# Single-residue changes in a minibinder against a bacterial sulfotransferase domain protein

The target was a sulfotransferase domain-containing protein from a Gammaproteobacteria bacterium.

Target sequence: MFETLKEFNNIVISGPQRSGTRIAARIVVEDAKKIYIDEKDLNYHDFRLLEWYLDRGNVVIQCPGLCHLLHRITTSSTLIIMTIRPIEEILASEVRCWNDQSKLIELYKYGYSNGVISRIKYDFWNNHQKPILNERAREINYQSLERHPLFIKDRKNFRWDQTQ

Starting binder sequence: DDDDFDFDFDFDDLDDDDGDDDEKLAKKFQKIIEGFQVVDKLAAKLNPNSIDQKIKLLSFFLKVQNAVAKYLALLDDDLVDAFFDN

A model of the two together, with the target as the first chain:
Amino acid sequence: MFETLKEFNNIVISGPQRSGTRIAARIVVEDAKKIYIDEKDLNYHDFRLLEWYLDRGNVVIQCPGLCHLLHRITTSSTLIIMTIRPIEEILASEVRCWNDQSKLIELYKYGYSNGVISRIKYDFWNNHQKPILNERAREINYQSLERHPLFIKDRKNFRWDQTQ
Amino acid sequence: DDDDFDFDFDFDDLDDDDGDDDEKLAKKFQKIIEGFQVVDKLAAKLNPNSIDQKIKLLSFFLKVQNAVAKYLALLDDDLVDAFFDN
């Protein structure tokens, strides 16, 4: 993975929510030594801002909100990484997150389910986006991220500087 | 029923900054629930061979998530991080 990261000017990391996009991005930015652009810096989903940052170059961008538009990225020397997590693990993560947040539990009661949407997102990635992207597409399994020294149980306390 | 994916549903009510009392918050929450109900309806009708419908569905889902984020920010910014964070 690391040698492939050096071959590209830009790296875009996306995937369904609860699939590990942010931790994957932070690991990748540490290894690639590029400028980190968070989804908040894109107003979560502004494709024009995404293109603006890619044109400047030397970035790792985390943008789960644009998960269905990755095939439209045409900027040269840009690697696209999808985080892969089994749907059952995504659902389990969603339940843990929402059950620990009493104010969010009302959304859970009304059948909000990332599982159906995540399945559609992965179908669209596999059958439409990845073939178009071809050699620019890569995948990272969430389980492989759990082995990285920067992986922390409490994501609110995650800090890159603590593991080096 | 291709016209189901070309609907007019917005969250303009969530941008109302005329206060955050319980009645206004409940109204905003109800609008979000209606948005998720639309997502469920569209997902059930999705033609698996239609790229356009997939983009429309996933783009609308993003609008609902953005509306959730605006609603949660009125309550506590930490909830926004919990909702989006992976």

All structures and changes in binding described here were predicted by computation, not measured.

## Step 1: I33L

The starting design served as the first template. Its Ile33, in helix 1, rested against target Tyr110 and was changed to leucine. Predicted affinity held level, and the change was not kept. Leu33 met the same tyrosine, suggesting that the ring accepted either branching pattern.

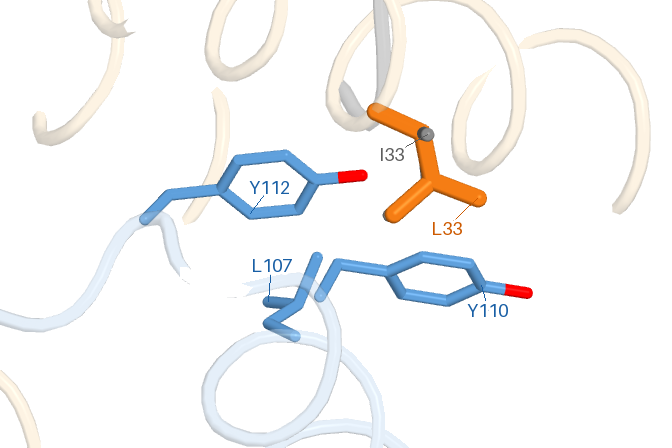
I33L near target Leu107, Tyr110 and Tyr112, with the old side chain gray, the new one orange and target residues blue. Here and below, any dashes link polar atoms that lie close in one sampled model; a bond that most other predictions lack is treated as absent in the text.

## Step 2: L57F

Binder Leu57, in helix 2, only grazed target Ile120 and was replaced by phenylalanine. Computed binding went down sharply, so the template stayed. Phe57 reached target Ile117 and Ile120, and binder Leu72 gained Leu107. However, binder Phe36, Val39 and Leu79 lost target Tyr112, Ile117 and Gln101, respectively. The bulky ring may have pushed the helices out of their fit.

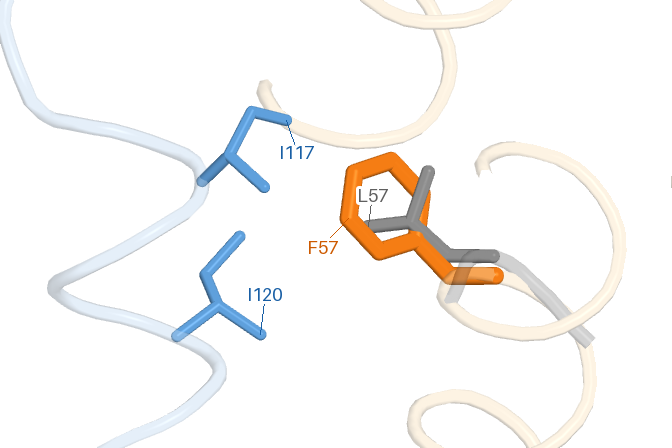
L57F beside target Ile117 and Ile120.

## Step 3: L58N

Binder Leu58, in helix 2, lay against target His68, Ile120 and Lys121. With asparagine in its place, predicted affinity fell steeply, and the change was dropped. The variant could not be placed reliably on the target, leaving its contacts unknown. A short polar amide was probably a poor substitute for leucine's nonpolar surface.

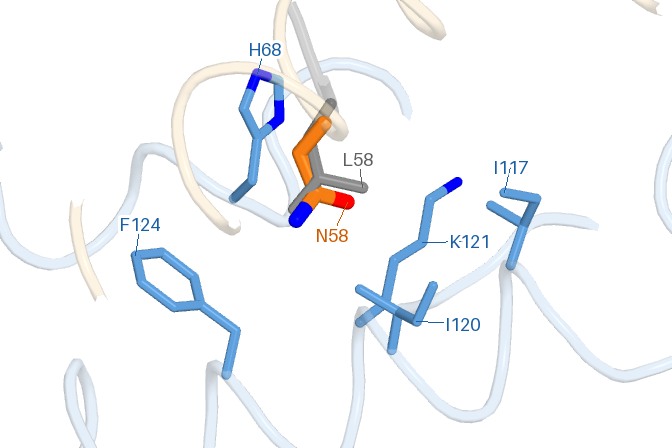
L58N with target His68, Ile117, Ile120, Lys121 and Phe124.

## Step 4: L58K

The same leucine, packed among target His68, Ile120 and Lys121, was changed to lysine. Computed binding went far down, and Leu58 was retained. The variant's pose was again uncertain. A positive charge near target Lys121 could have been costly, but both substitutions pointed more simply to a need for hydrophobic packing.

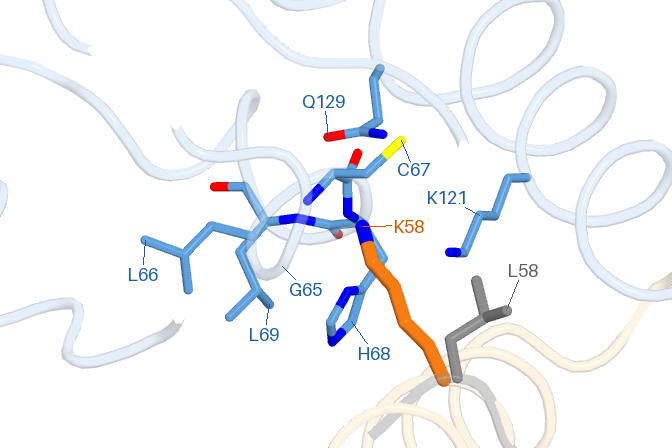
L58K, laid onto the template's pose, with target Gly65, Leu66, His68, Leu69 and Lys121.

## Step 5: L46A

Leu46, in a binder loop, contacted target Ile120 and was shortened to alanine. A large fall in predicted affinity followed, leaving the template as it was. Ala46 had no consistent partner. Binder Phe29 also lost target Tyr110, and Phe83 lost its backbone hydrogen bond to Gln17, although binder Asn66 gained packing on His45. The leucine probably both covered Ile120 and steadied the binder's position.

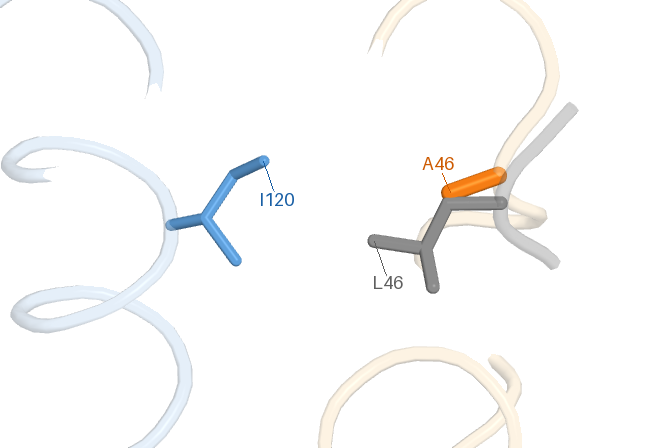
L46A beside target Ile120.

## Step 6: D81E

Binder Asp81, in helix 3, formed a salt bridge with target Lys40 and was lengthened to glutamate. Computed binding was essentially unchanged, and aspartate stayed. Glu81 kept the charge but made no lasting target contact. The bridge apparently contributed little, as is common for ion pairs that compete with water.

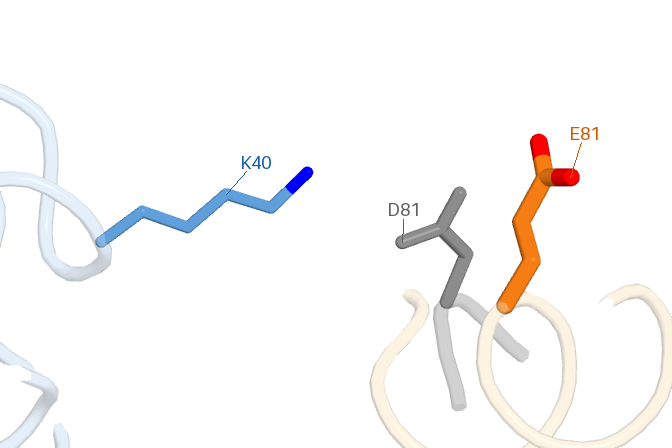
D81E beside target Lys40.

## Step 7: I51A

Binder Ile51, in helix 2, leaned on target Phe124 and His128 and was trimmed to alanine. Predicted affinity rose, and this variant became the template. Ala51 still touched both rings, while binder Asn66 gained packing on target His45. The smaller side chain may have let the helix settle more comfortably, and alanine favors helices, but the contacts alone did not explain the gain.

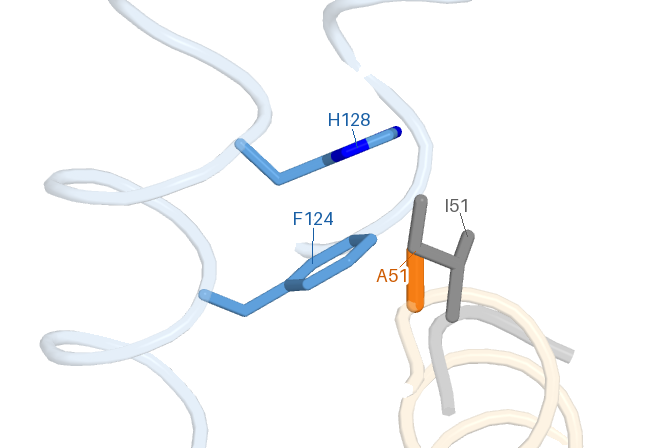
I51A beside target Phe124 and His128.

## Step 8: I55W

One helical turn along, binder Ile55 touched target Phe124 and was changed to tryptophan. Computed binding barely moved, so the change was not adopted. Trp55 kept Phe124 and reached target Arg72. Binder Leu58, Leu62 and Val80 gained target Phe124, His68 and Tyr44, respectively, while Ala51 lost Phe124. There seemed to be room for the ring, but no net benefit.

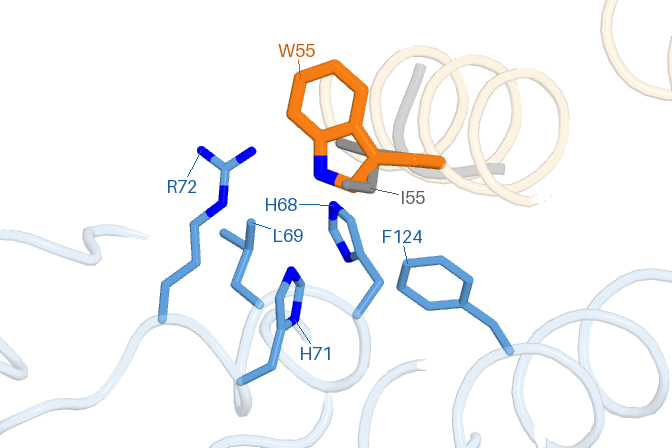
I55W with target His68, Leu69, His71, Arg72 and Phe124.

## Step 9: I55M

Methionine was next substituted for binder Ile55, the neighbor of target Phe124. Predicted affinity again matched that of the template, which was kept. Met55 contacted target Leu69 and Phe124. Binder Leu58 and Leu62 gained the same partners as with tryptophan, but Ala51 lost Phe124 and Ser59 lost its hydrogen bond to target His68. Differently shaped hydrophobic side chains appeared interchangeable here.

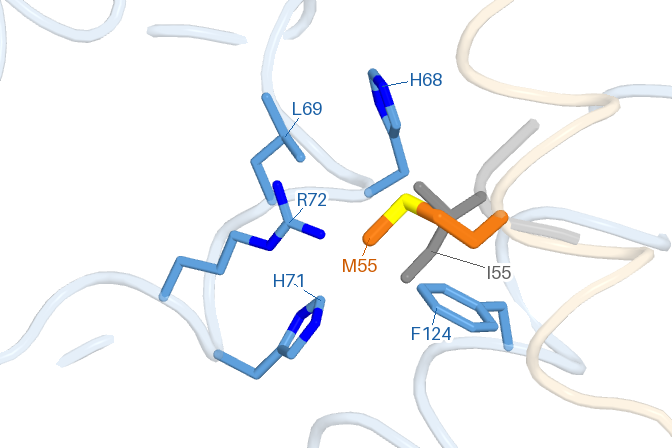
I55M with target His68, Leu69, His71, Arg72 and Phe124.

## Step 10: N66S

Binder Asn66, in helix 2, both packed against and hydrogen-bonded to target His45. Changing it to serine left computed binding about where it was, and asparagine remained. Ser66 preserved the hydrogen bond without the packing, so a small polar group seemed sufficient.

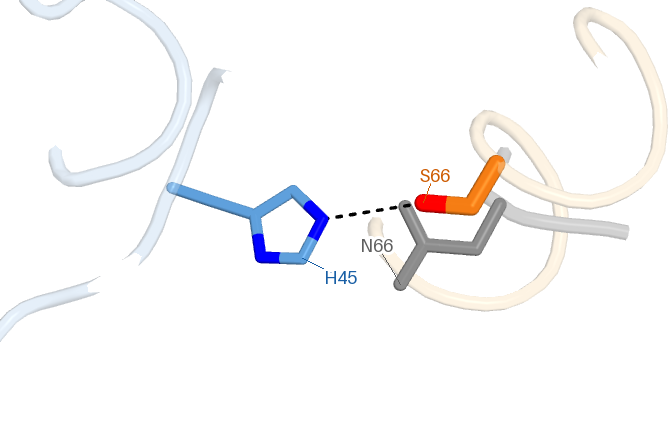
N66S beside target His45.

## Step 11: A82I

Binder Ala82, in helix 3, touched target Gln101 and was enlarged to isoleucine. Computed binding went up, and the change joined I51A in the template. Ile82 kept Gln101 and extended to target Leu104, plausibly burying more nonpolar surface. Elsewhere, binder Ser59 added a backbone hydrogen bond to target His68. Binder Asn66 traded its packing on His45 for packing on target Tyr44 and a hydrogen bond to that residue's backbone, while Phe84 lost Tyr44. These shifts may also have contributed.

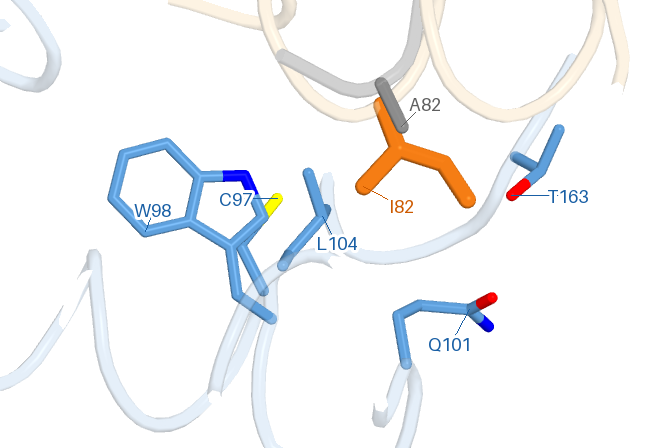
A82I with target Cys97, Trp98, Gln101, Leu104 and Thr163.

## Step 12: F29L

Binder Phe29, in helix 1, lay across target Glu106 and Leu107 and was replaced by leucine. No clear change in predicted affinity resulted, and the template stood. Leu29 merely brushed Leu107, implying that the ring's broader contact was dispensable.

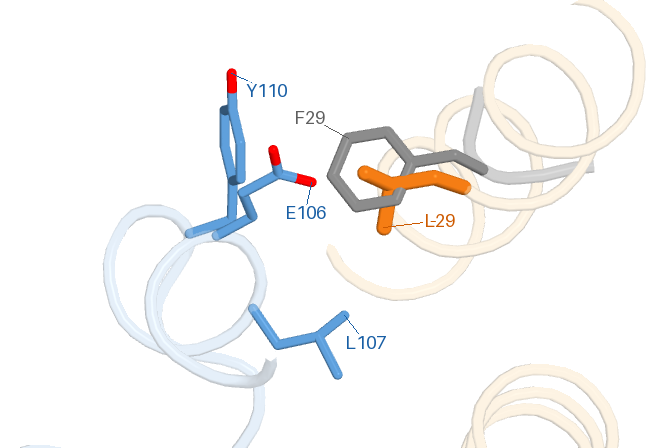
F29L with target Glu106, Leu107 and Tyr110.

## Step 13: L72A

Binder Leu72, in helix 2, met target Leu104 and was cut back to alanine. Computed binding held steady, and the change was set aside. Ala72 scarcely reached Leu104, but binder Tyr71 took up that contact, and Ile32 and Phe36 gained target Leu107 and Tyr110, respectively. Binder Ile82 lost Leu104, and the hydrogen bonds from Asn66 to target His45 and from the Phe83 backbone to target Gln17 disappeared. The repacking may have offset these losses.

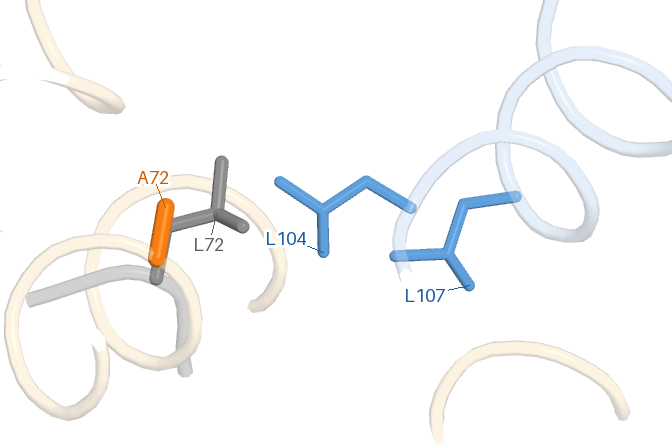
L72A beside target Leu104 and Leu107.

## Step 14: I33L

Binder Ile33, still against target Tyr110, was changed to leucine in the template now carrying I51A and A82I. As before, predicted affinity neither rose nor fell appreciably, and isoleucine stayed. Leu33 kept Tyr110. The backbone hydrogen bond from binder Phe83 to target Gln17 was lost, apparently at little cost.

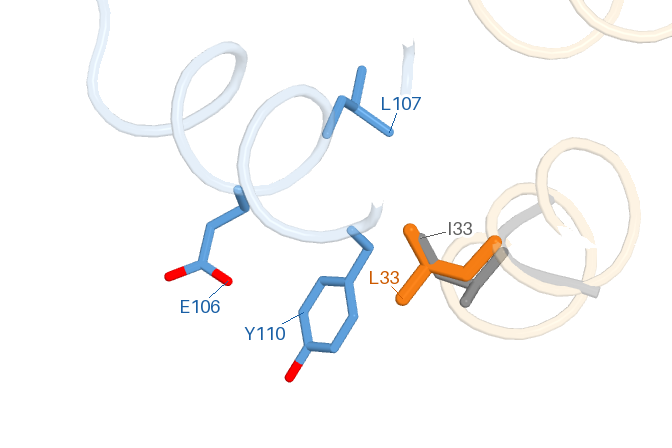
I33L with target Glu106, Leu107 and Tyr110.

## Step 15: F61Y

Binder Phe61, in helix 2, packed against target Ile117 and was changed to tyrosine. The effect on computed binding was negligible, so phenylalanine was retained. Tyr61 held Ile117 and also touched target Lys121. Its hydroxyl made no evident hydrogen bond, which may explain why it added nothing.

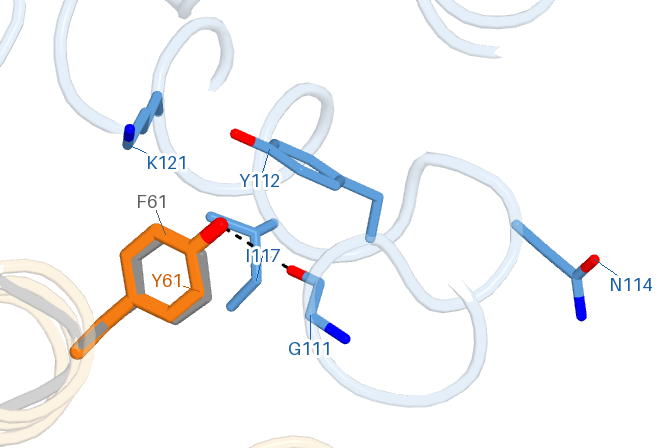
F61Y with target Gly111, Tyr112, Asn114, Ile117 and Lys121.

## Step 16: I33M

Binder Ile33, the partner of target Tyr110, was replaced by methionine. Predicted affinity remained much the same, and the change was not carried forward. Met33 reached target Leu107 as well as Tyr110. As with leucine, a medium-sized hydrophobic side chain seemed adequate regardless of shape.

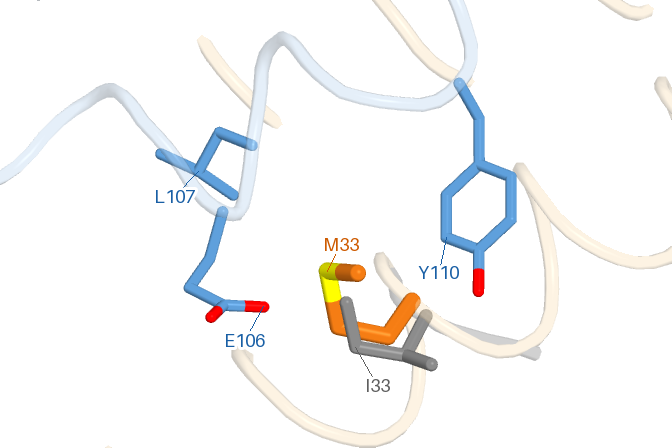
I33M with target Glu106, Leu107 and Tyr110.

## The resulting design

The best design carried I51A and A82I. Its predicted affinity rose above that of the starting design, and its interface was modelled with confidence.

Final binder sequence: DDDDFDFDFDFDDLDDDDGDDDEKLAKKFQKIIEGFQVVDKLAAKLNPNSADQKIKLLSFFLKVQNAVAKYLALLDDDLVDIFFDN

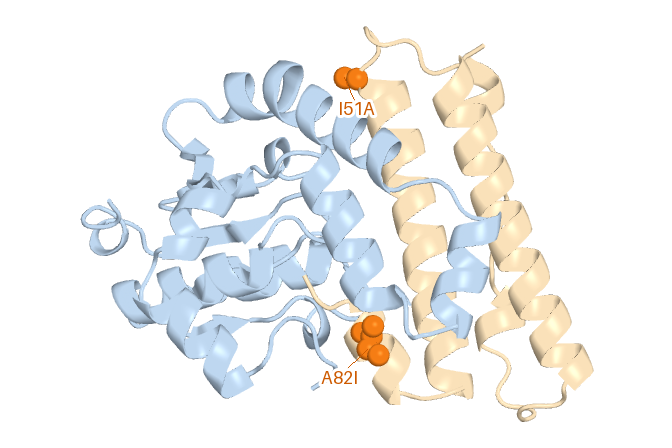
The whole final complex, with the target pale blue, the binder pale orange and the side chains that differ from the start as orange spheres.

## What the predictions favored for this target

The most sensitive binder positions surrounded target Ile120. The predictions favored leucine at 58, against His68, Ile120 and Lys121, and at 46, against Ile120. They strongly disfavored asparagine or lysine at 58, alanine at 46 and a bulky phenylalanine at 57.

Preferred size depended on the site. Computed binding went up with a small alanine at binder position 51, facing target His128, and with a larger hydrophobic isoleucine at 82, facing Gln101 and Leu104. Extra contacts alone were a poor guide.

Binder positions 29, 33, 55 and 72 tolerated the alternative hydrophobic residues tried, 61 accepted phenylalanine or tyrosine, 66 asparagine or serine, and 81 either acid.

The final model also paired binder Lys54 with target Asp123, Gln65 with target Gln17, and Asp85 with target Arg22, while the binder's terminal Asn86 hydrogen-bonded to Arg18, Gly20 and Glu39. These binder positions were never varied, so their importance remained untested. The predictions favored preserving the hydrophobic fit around target Ile120, without adding polar groups or crowding it.